Q: What is the target, and where is the site?

A: It is a four-helix bundle copper-binding protein from Pseudomonadota, possibly just one domain. The site is a largely helical, charge-rich surface near the C-terminus.

Q: The binder is an antibody Fv, and these are the sequences.

Target: MVLTGYVTIRLCLRLKQTNLRNECETQSAKTIESIDRRKLLIGAGAIVSVASAGAAWGASVHQHQPSYNKQGIIDASIDCIKKGQACVDHCLELFKTGDTSVAECADAVHEMLAICTALSQFASYQSRHLKSLAKVCIDVCQDCENECRKHAEKHAACKACANACANCIEECQKIVG

Starting design: VH: QVQLVQSGAELKKPGSSVKVSCKASGYEFEDYRMNWVKQAPGQGLEWIGRINPGRGSTHYNQDFKDKATLTVDKSTNTAYMELSSLRSEDTAVYYCARTYYINLEDWGQGTLVTVSS VL: DIQMTQSPSTLSASVGDRVTITCKASENILRYLSWYQQKPGKAPKLLIYGASKLQTGVPSRFSGSGSGTDFTLTISSLQPDDFATYYCGQSLSIETTFGQGTKVEVK

Backbone model:
Amino acid sequence: MVLTGYVTIRLCLRLKQTNLRNECETQSAKTIESIDRRKLLIGAGAIVSVASAGAAWGASVHQHQPSYNKQGIIDASIDCIKKGQACVDHCLELFKTGDTSVAECADAVHEMLAICTALSQFASYQSRHLKSLAKVCIDVCQDCENECRKHAEKHAACKACANACANCIEECQKIVG
Amino acid sequence: QVQLVQSGAELKKPGSSVKVSCKASGYEFEDYRMNWVKQAPGQGLEWIGRINPGRGSTHYNQDFKDKATLTVDKSTNTAYMELSSLRSEDTAVYYCARTYYINLEDWGQGTLVTVSS
Amino acid sequence: DIQMTQSPSTLSASVGDRVTITCKASENILRYLSWYQQKPGKAPKLLIYGASKLQTGVPSRFSGSGSGTDFTLTISSLQPDDFATYYCGQSLSIETTFGQGTKVEVK
């Protein structure tokens, strides 16, 4: 998968030390299998799975769904994942030119990608731990926003990621207070 | 250098409305939230609400949701607060303040709104 | 709604005194607390953010401490310029809330 290639390289280097190299190669197969278990593992993709429940995609969601407030968190966290992966890709292109000025931004975005993945899933699952996770997510997204803002005037991908982090912070703020 | 410059003092009659402006400069206006804060004479600070200039979305203090309306004009980098159905308890200094990393870092000079018959 | 309670409401002090102002949150706000200074006729000024970090240009005699629900602003040696009203404010939740203020006035 090209979008996450360089992020995967960091994770694969750590996994190579632990003899887990094959997990990098099977990532696309896991994506296909995950559609049938959870309706919102990766946003719209998981929802599109008619096989798990046609009612879950559209028809039955309106009857007893108390979760429209949670849709904001899901949408914001998935937007952070989208913008963060584009930002890391941009950071890697800068590294290829010898420009390492965005290194701290790339590290902060990497951490944000992890927490926002968990946040979207916990929100979809209605986890009893969502409030506690949202508090951590505010910290992580604030760090990510801060690092991305340092580069936002020069790099549109950094600006977009920073703005997505700010939106995610606001969605988390709605449930922690 | 961030600057927030507010419109001048207003003298209003009960039942009318007022629109206070806050012109921003020195930063990317669409990237940072703008807040409004009320300070009645001799009283403390009371947060009114916040607007995202990029999306136009707003969040209000419950006590102000039927009193204040926050808007922006992105072409002039100006935030506005409209207060409706003015009453004597709306007499206050109103501040705009920019959020920076979740804090109210930059403040306008304040606008006195006086409501009297 | 996260409520912020400051104490004292008014504090009389002399130049050179160590001044301590406290702020209590109704629930855990982590380190998302800021301190503001306001002089008569002026806008508030951010002094401290993240409970303990000094804003640029703020004298080192100001310090903040605490986390969770209990926070303290300390002025180690009060100067004439420090007679003002001080507010704490939390920014963890979507609705920003302030303490009622502490007026530091000349004894």
């Amino acid at each position: 998968m090209v979008l996450t290639g360089y992020v995967t390289i960091r994770l694969c280097l750590r996994l190579k030390q632990t003899n887990l190299r094959n997990e990098c190669e099977t990532q696309s197969a896991k994506t296909i299998e995950s559609i049938d278990r959870r309706k919102l593992l990766i946003g719209a993709g998981a929802i599109v799975s008619v096989a798990s429940a046609g009612a879950a995609w559209g028809a039955s969601v309106h009857q007893h769904q108390p979760s429209y407030n949670k849709q904001g968190i899901i949408d914001a966290s998935i937007d952070c994942i989208k913008k963060g992966q584009a930002c890391v890709d941009h950071c890697l292109e800068l590294f290829k030119t010898g420009d390492t000025s965005v290194a701290e931004c790339a590290d902060a975005v990497h951490e944000m990608l992890a927490i926002c993945t968990a946040l979207s899933q916990f929100a979809s699952y209605q986890s009893r731990h969502l409030k506690s996770l949202a508090k951590v997510c505010i910290d992580v997204c604030q760090d990510c926003e801060n690092e991305c803002r340092k580069h936002a005037e020069k790099h549109a991908a950094c600006k977009a990621c920073a703005n997505a982090c700010a939106n995610c912070i606001e969605e988390c703020q709605k449930i922690v207070g | 250098q961030v600057q927030l410059v507010q419109s001048g003092a207003e003298l209003k009659k009960p039942g009318s409305s007022v629109k206070v402006s806050c012109k921003a400069s020195g930063y990317e206006f669409e990237d940072y939230r703008m807040n409004w804060v009320k300070q009645a004479p001799g009283q403390g600070l009371e947060w009114i609400g916040r607007i995202n200039p990029g999306r136009g979305s707003t969040h209000y203090n419950q006590d102000f949701k039927d009193k204040a309306t926050l808007t922006v004009d992105k072409s002039t980098n100006t935030a506005y607060m409209e207060l409706s159905s003015l009453r004597s308890e709306d007499t206050a200094v109103y501040y705009c303040a920019r959020t920076y990393y979740i804090n109210l870092e930059d403040w306008g000079q304040g606008t006195l709104v006086t409501v009297s018959s | 709604d996260i409520q912020m309670t400051q104490s004292p409401s008014t504090l009389s002090a002399s130049v050179g005194d160590r001044v301590t102002i406290t702020c209590k949150a109704s629930e855990n706000i982590l380190r998302y607390l800021s301190w503001y200074q306001q002089k008569p006729g002026k806008a508030p000024k951010l002094l401290i953010y993240g409970a303990s970090k000094l804003q640029t240009g703020v004298p080192s005699r100001f310090s903040g401490s605490g986390s969770g629900t209990d926070f303290t602003l300390t002025i180690s040696s009060l100067q004439p310029d420090d007679f003002a009203t001080y507010y704490c404010g939390q920014s963890l939740s979507i609705e920003t809330t302030f303490g009622q203020g502490t007026k530091v006035e000349v004894k």

How should I read your answers?

A: All structures and binding effects are computed, and none is measured. Numbering is sequential along each chain. Binder residues are marked heavy or light, and unmarked ones are the target's. Each variant is compared with the parent, the best design so far.

Q: Take heavy Y101→R / light A51→G. The tyrosine packs against and hydrogen-bonds to N146, while the alanine has no steady contact. What's the predicted effect on binding?

A: Positive, so this becomes the parent. The pose shifts, the arginine keeps only the packing, and the glycine makes no steady contact. These contacts don't explain the gain.

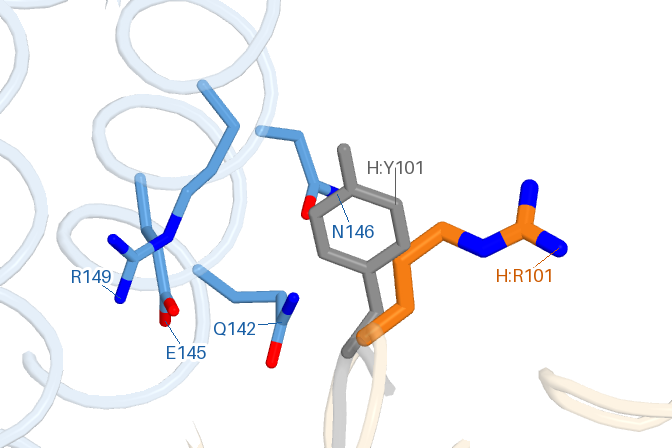
Heavy Y101→R with Q142, E145, N146 and R149; close-ups show old side chains in gray, new ones in orange and target residues in blue. The close-ups each come from a single predicted structure, whose polar contacts are dashed; some don't hold up in repeat predictions, and the text doesn't count them.

Q: Heavy D31 forms a salt bridge with K159 and hydrogen-bonds to R149 and N163. Heavy H59 packs against and hydrogen-bonds to K174. I only have budget for improvements, so does heavy D31→T / heavy H59→K qualify?

A: It doesn't; predicted binding goes down. The threonine merely grazes N163, and the new lysine loses K174, perhaps through charge repulsion. Either loss could be responsible.

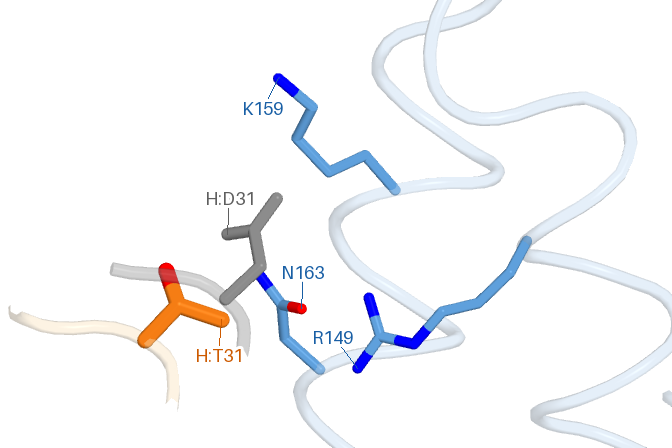
Heavy D31→T with R149, K159 and N163.

Q: Suppose heavy N103→A / light R31→K were present. The asparagine has no steady contact, and the arginine forms salt bridges with D139 and D143. Would this be a poorer binder?

A: No, it is predicted to be about as good, and the parent stays. The alanine makes no steady contact and the lysine only brushes D139, so those bridges seem dispensable.

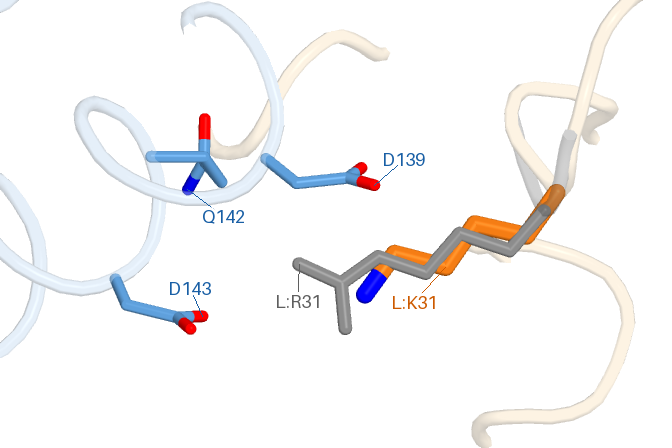
Light R31→K with D139, Q142 and D143.

Q: Heavy Y32 rests on R149, and light L30 on K135. Does heavy Y32→I / light L30→V improve recognition?

A: No, predicted recognition worsens. In a shifted pose, the isoleucine still meets R149 but the valine hardly reaches K135. The smaller side chains may cover these long target residues less well.

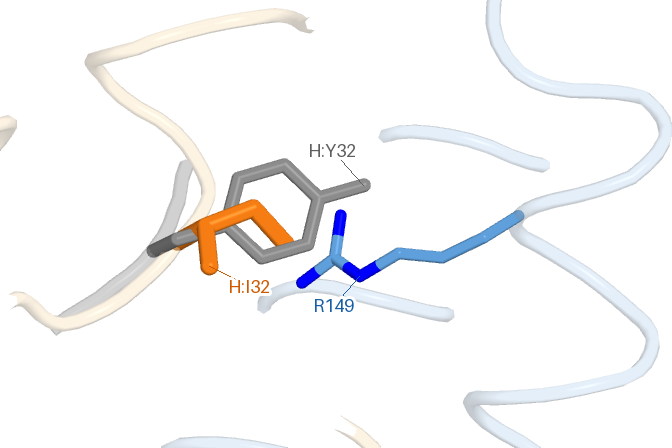
Heavy Y32→I with R149.

Q: Heavy R101 packs against N146, and light S91 makes a backbone hydrogen bond to Q173. What's the predicted effect of heavy R101→I / light S91→T?

A: Neutral, so neither is kept. The isoleucine lies against Q142, E145 and N146, and the threonine preserves the backbone bond. The pose shifts and heavy H59 loses its bond to K174, so gains and losses may cancel.

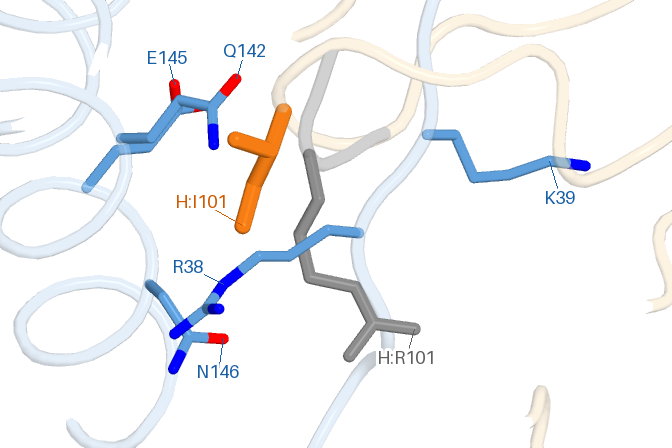
Heavy R101→I with R38, K39, Q142, E145 and N146, the old binder overlaid on the new pose.

Q: Heavy D31 holds R149, K159 and N163, while light S93 skims Q173, V176 and G177. Does heavy D31→S / light S93→V earn a place in my budget?

A: It doesn't; computed binding falls. The valine settles against V176 and G177, and the new serine keeps both hydrogen bonds but loses the K159 salt bridge. The missing charge is a plausible cause, though the pose also moves and light I94 loses its backbone bond to Q173.

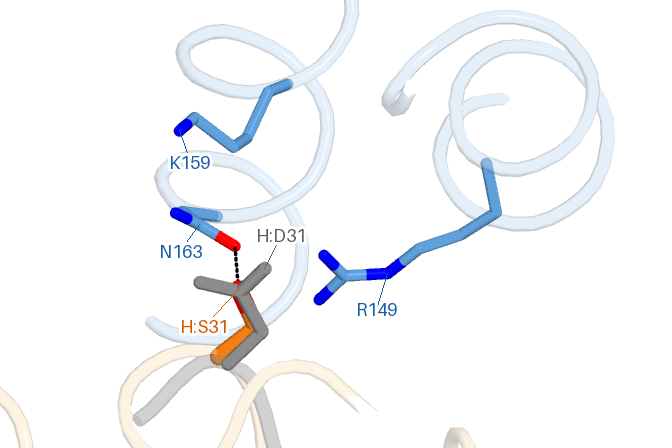
Heavy D31→S with R149, K159 and N163.

Q: Suppose we had heavy D31→E / heavy R101→I / light R31→H / light S93→T. In order, the old residues bridge to K159, pack against N146, bridge to D139 and D143, and skim the C-terminus. Would binding be poorer?

A: No, about as good in the prediction, and the parent stands. The glutamate bridges to R149 and K159, the isoleucine spans Q142, E145 and N146, the histidine hydrogen-bonds to D139, and the threonine meets G177. This fits a preference for negative charge at heavy 31.

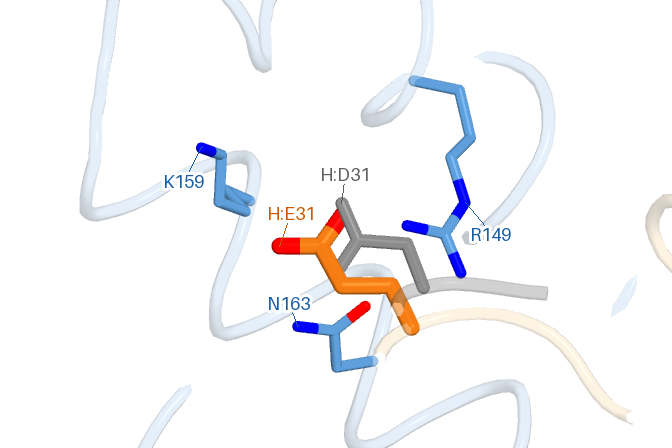
Heavy D31→E with R149, K159 and N163.

Q: Light L30 packs against K135, and light L92 against I138 and V176. Does light L30→R / light L92→F confer better recognition?

A: Yes, predicted recognition improves, and both are carried forward. The arginine keeps K135 and adds a salt bridge to D139, while the phenylalanine covers K135, I138 and V176. Charge pairing and broader nonpolar packing may both help, but their shares can't be separated.

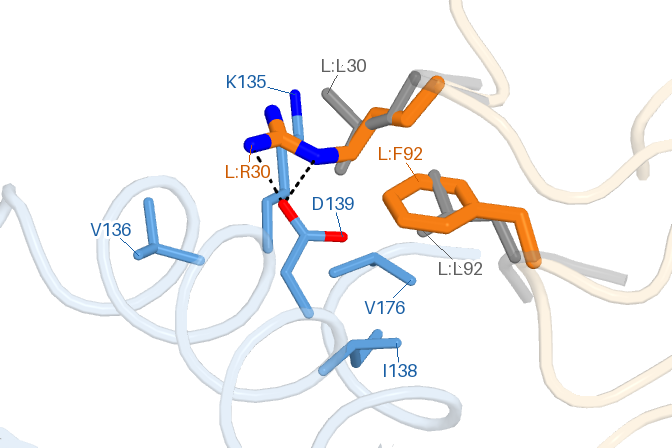
Light L92→F and light L30→R with K135, V136, I138, D139 and V176.

Q: Heavy D31 still engages R149, K159 and N163, and heavy N52 grazes N167 and E170. What is predicted for heavy D31→L / heavy N52→V?

A: Negative. The leucine only packs against N163, and the valine scarcely reaches E170. Nonpolar side chains probably suit these polar surroundings poorly.

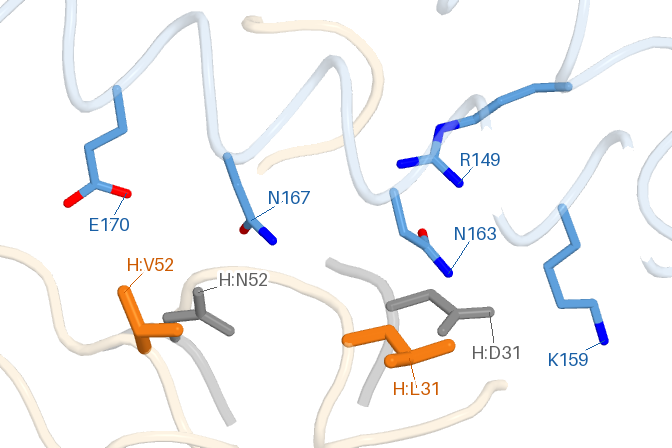
Heavy D31→L and heavy N52→V with R149, K159, N163, N167 and E170.

Q: Heavy E28 now only brushes K159, and light R31 bridges to D143. Does heavy E28→S / light R31→K qualify for my budget?

A: It doesn't; predicted binding is flat. The serine grazes E153 and K159, and the lysine keeps the D143 bridge, so little is given up or added.

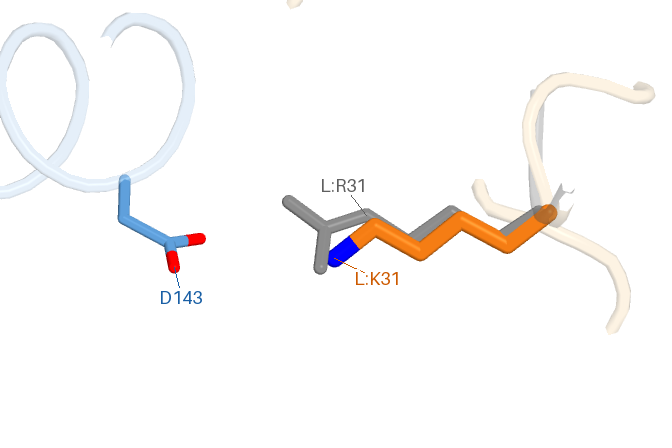
Light R31→K with D143, the old binder overlaid on the new pose.

Q: Heavy Y32 lies on R149, and light F92 on K135, I138 and V176. Would heavy Y32→W / light F92→W make a poorer binder?

A: Yes, a poorer one by prediction. Both tryptophans keep that packing, and light W92 adds a backbone bond to Q173. However, heavy D31 loses its bond to R149, light R30 its packing on K135, and light Y32 its bond to the D139 backbone. The larger rings may disturb their neighbours.

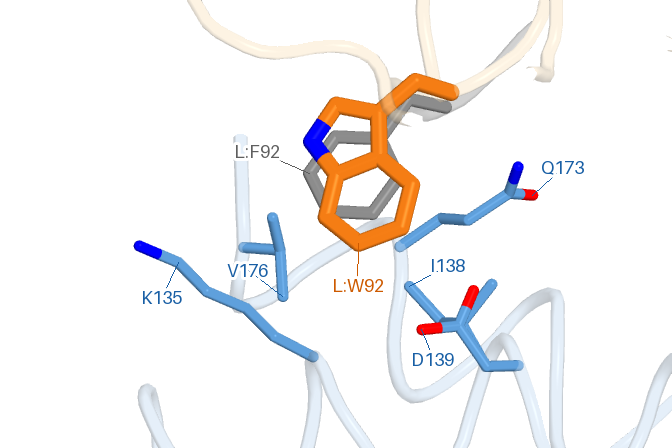
Light F92→W with K135, I138, D139, Q173 and V176.

Q: Does heavy D31→T / heavy Y100→H improve recognition? The aspartate holds R149, K159 and N163, and the tyrosine just brushes R149.

A: No, modelled recognition worsens. The histidine brushes R149 as before, but the threonine gives up the salt bridge and both hydrogen bonds. That points toward heavy 31, though the mutation isn't tested alone.

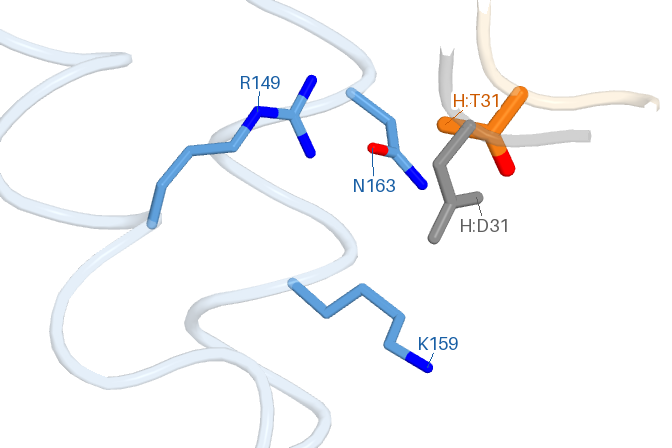
Heavy D31→T with R149, K159 and N163.

Q: Consider heavy Y32→R / heavy R33→G / light R30→Y / light Y32→H. Heavy Y32 packs against R149, and heavy R33 contacts A166, N167 and E170. Light R30 holds K135 and D139, and light Y32 covers I138, D139 and Q142, hydrogen-bonding to D139. What's the predicted effect?

A: Strongly negative. The binder can't be placed reliably, so its new contacts are unknown. Changing anchors on both chains at once probably removes too much.

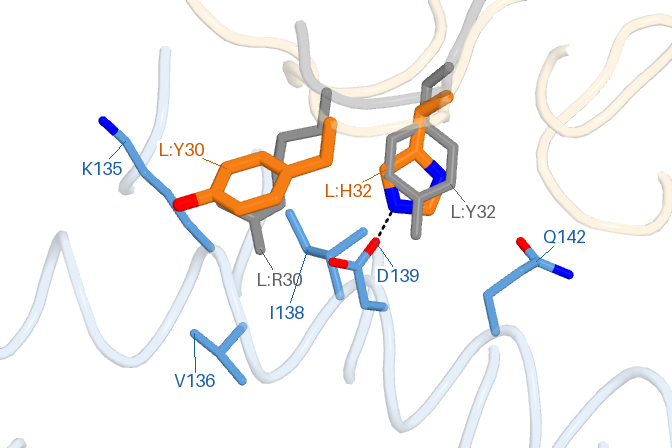
Light Y32→H and light R30→Y with K135, V136, I138, D139 and Q142.

Q: Heavy R33 bridges to E170, heavy R55 packs against N167, light F92 covers K135, I138 and V176, and light S93 skims the C-terminus. Is heavy R33→A / heavy R55→A / light F92→V / light S93→D worth my budget?

A: No; predicted binding drops sharply. Both alanines lose steady contact, the valine only grazes its patch, and the aspartate rests on G177. Lost charge pairing and lost packing probably compound each other.

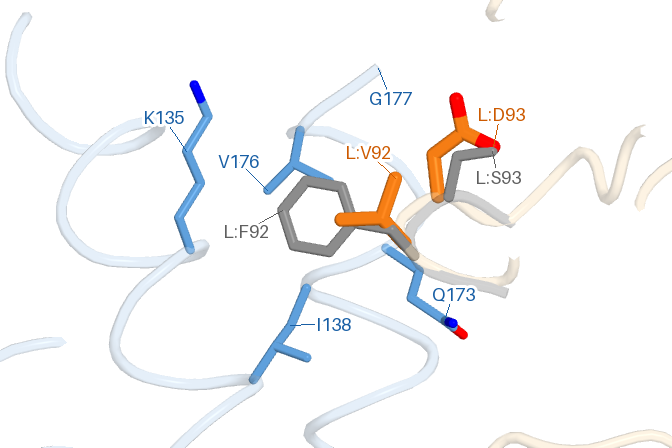
Light F92→V and light S93→D with K135, I138, Q173, V176 and G177.

Q: Suppose heavy E28→D / heavy I102→L / light I29→V / light S91→T were present. In order, the old residues brush K159, pack against Q142, make no steady contact, and bond through the backbone to Q173. Would binding be poorer?

A: No, it is predicted to be better, and this becomes the parent. The aspartate bridges to K159 and the leucine reaches I169 as well as Q142, while the light mutations leave their own contacts unchanged. Heavy R33 trades its E170 bridge and N167 bond for packing on E170 and a bond to Q173. The heavy mutations are plausible contributors, but neither is isolated.

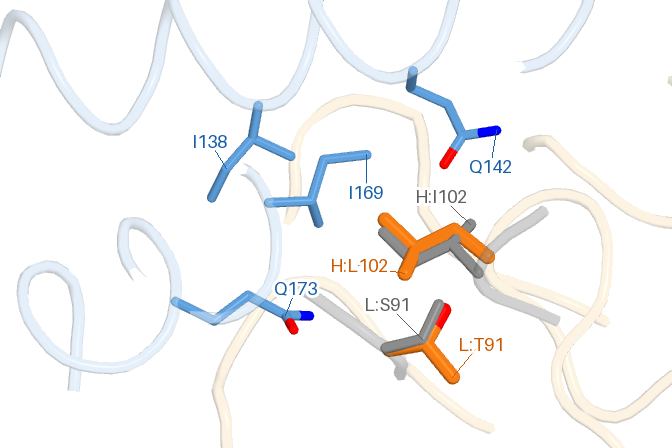
Heavy I102→L and light S91→T with I138, Q142, I169 and Q173.

Q: Heavy S57 hydrogen-bonds to E170, and heavy R101 now just grazes Q142 and N146. Does heavy S57→R / heavy R101→K improve recognition?

A: No, predicted recognition worsens. The lysine packs against N146, but the new arginine finds no steady partner. The pose shifts, and heavy N52 loses its bonds to N167 and E170, although heavy R33 regains both partners. Short polar residues may fit here better than another long positive one.

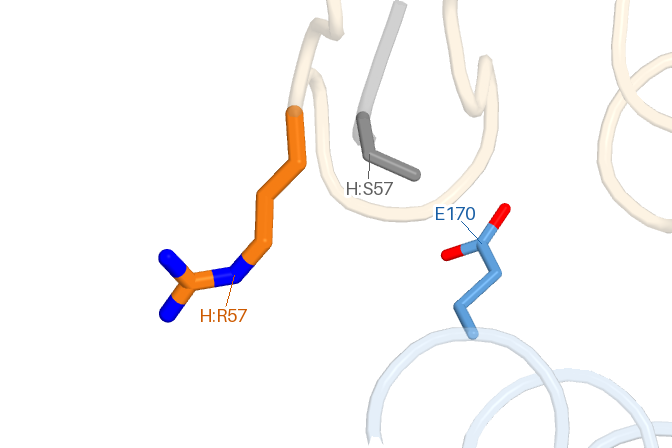
Heavy S57→R with E170.

Q: Which design is best overall?

A: The one with heavy E28→D / heavy Y101→R / heavy I102→L / light I29→V / light L30→R / light A51→G / light S91→T / light L92→F. It is predicted to bind far better than the start, with a confidently modelled interface.

Final design: VH: QVQLVQSGAELKKPGSSVKVSCKASGYDFEDYRMNWVKQAPGQGLEWIGRINPGRGSTHYNQDFKDKATLTVDKSTNTAYMELSSLRSEDTAVYYCARTYRLNLEDWGQGTLVTVSS VL: DIQMTQSPSTLSASVGDRVTITCKASENVRRYLSWYQQKPGKAPKLLIYGGSKLQTGVPSRFSGSGSGTDFTLTISSLQPDDFATYYCGQTFSIETTFGQGTKVEVK

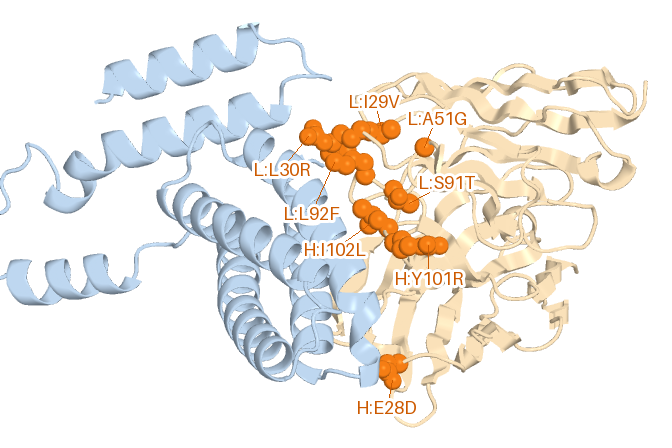
The whole final complex, with the target pale blue, the binder pale orange and side chains differing from the start as orange spheres.

Q: What does this target want from a binder?

A: Since mutations come in groups, single-position preferences are inferences. The predictions favor acids at heavy 28 and especially heavy 31, facing K159, with heavy Y32 against R149. Around N167, E170 and E171, they favor arginines at heavy 33 and 55 beside short hydrogen-bonding residues at heavy 52 and 57, with heavy H59 against K174.

They also favor light R30 and light Y32 at D139, phenylalanine at light 92 over K135, I138 and V176, and leucine at heavy 102 against Q142 and I169. Light 91 to 93 supply backbone bonds to Q173, and light I94 packs alongside. Light 31 and heavy 101 appear more tolerant.

The predictions argue against uncharged residues at heavy 31, smaller or bulkier replacements for heavy Y32 and light F92, added positive charge at heavy 57 or 59, and stripping several anchors at once.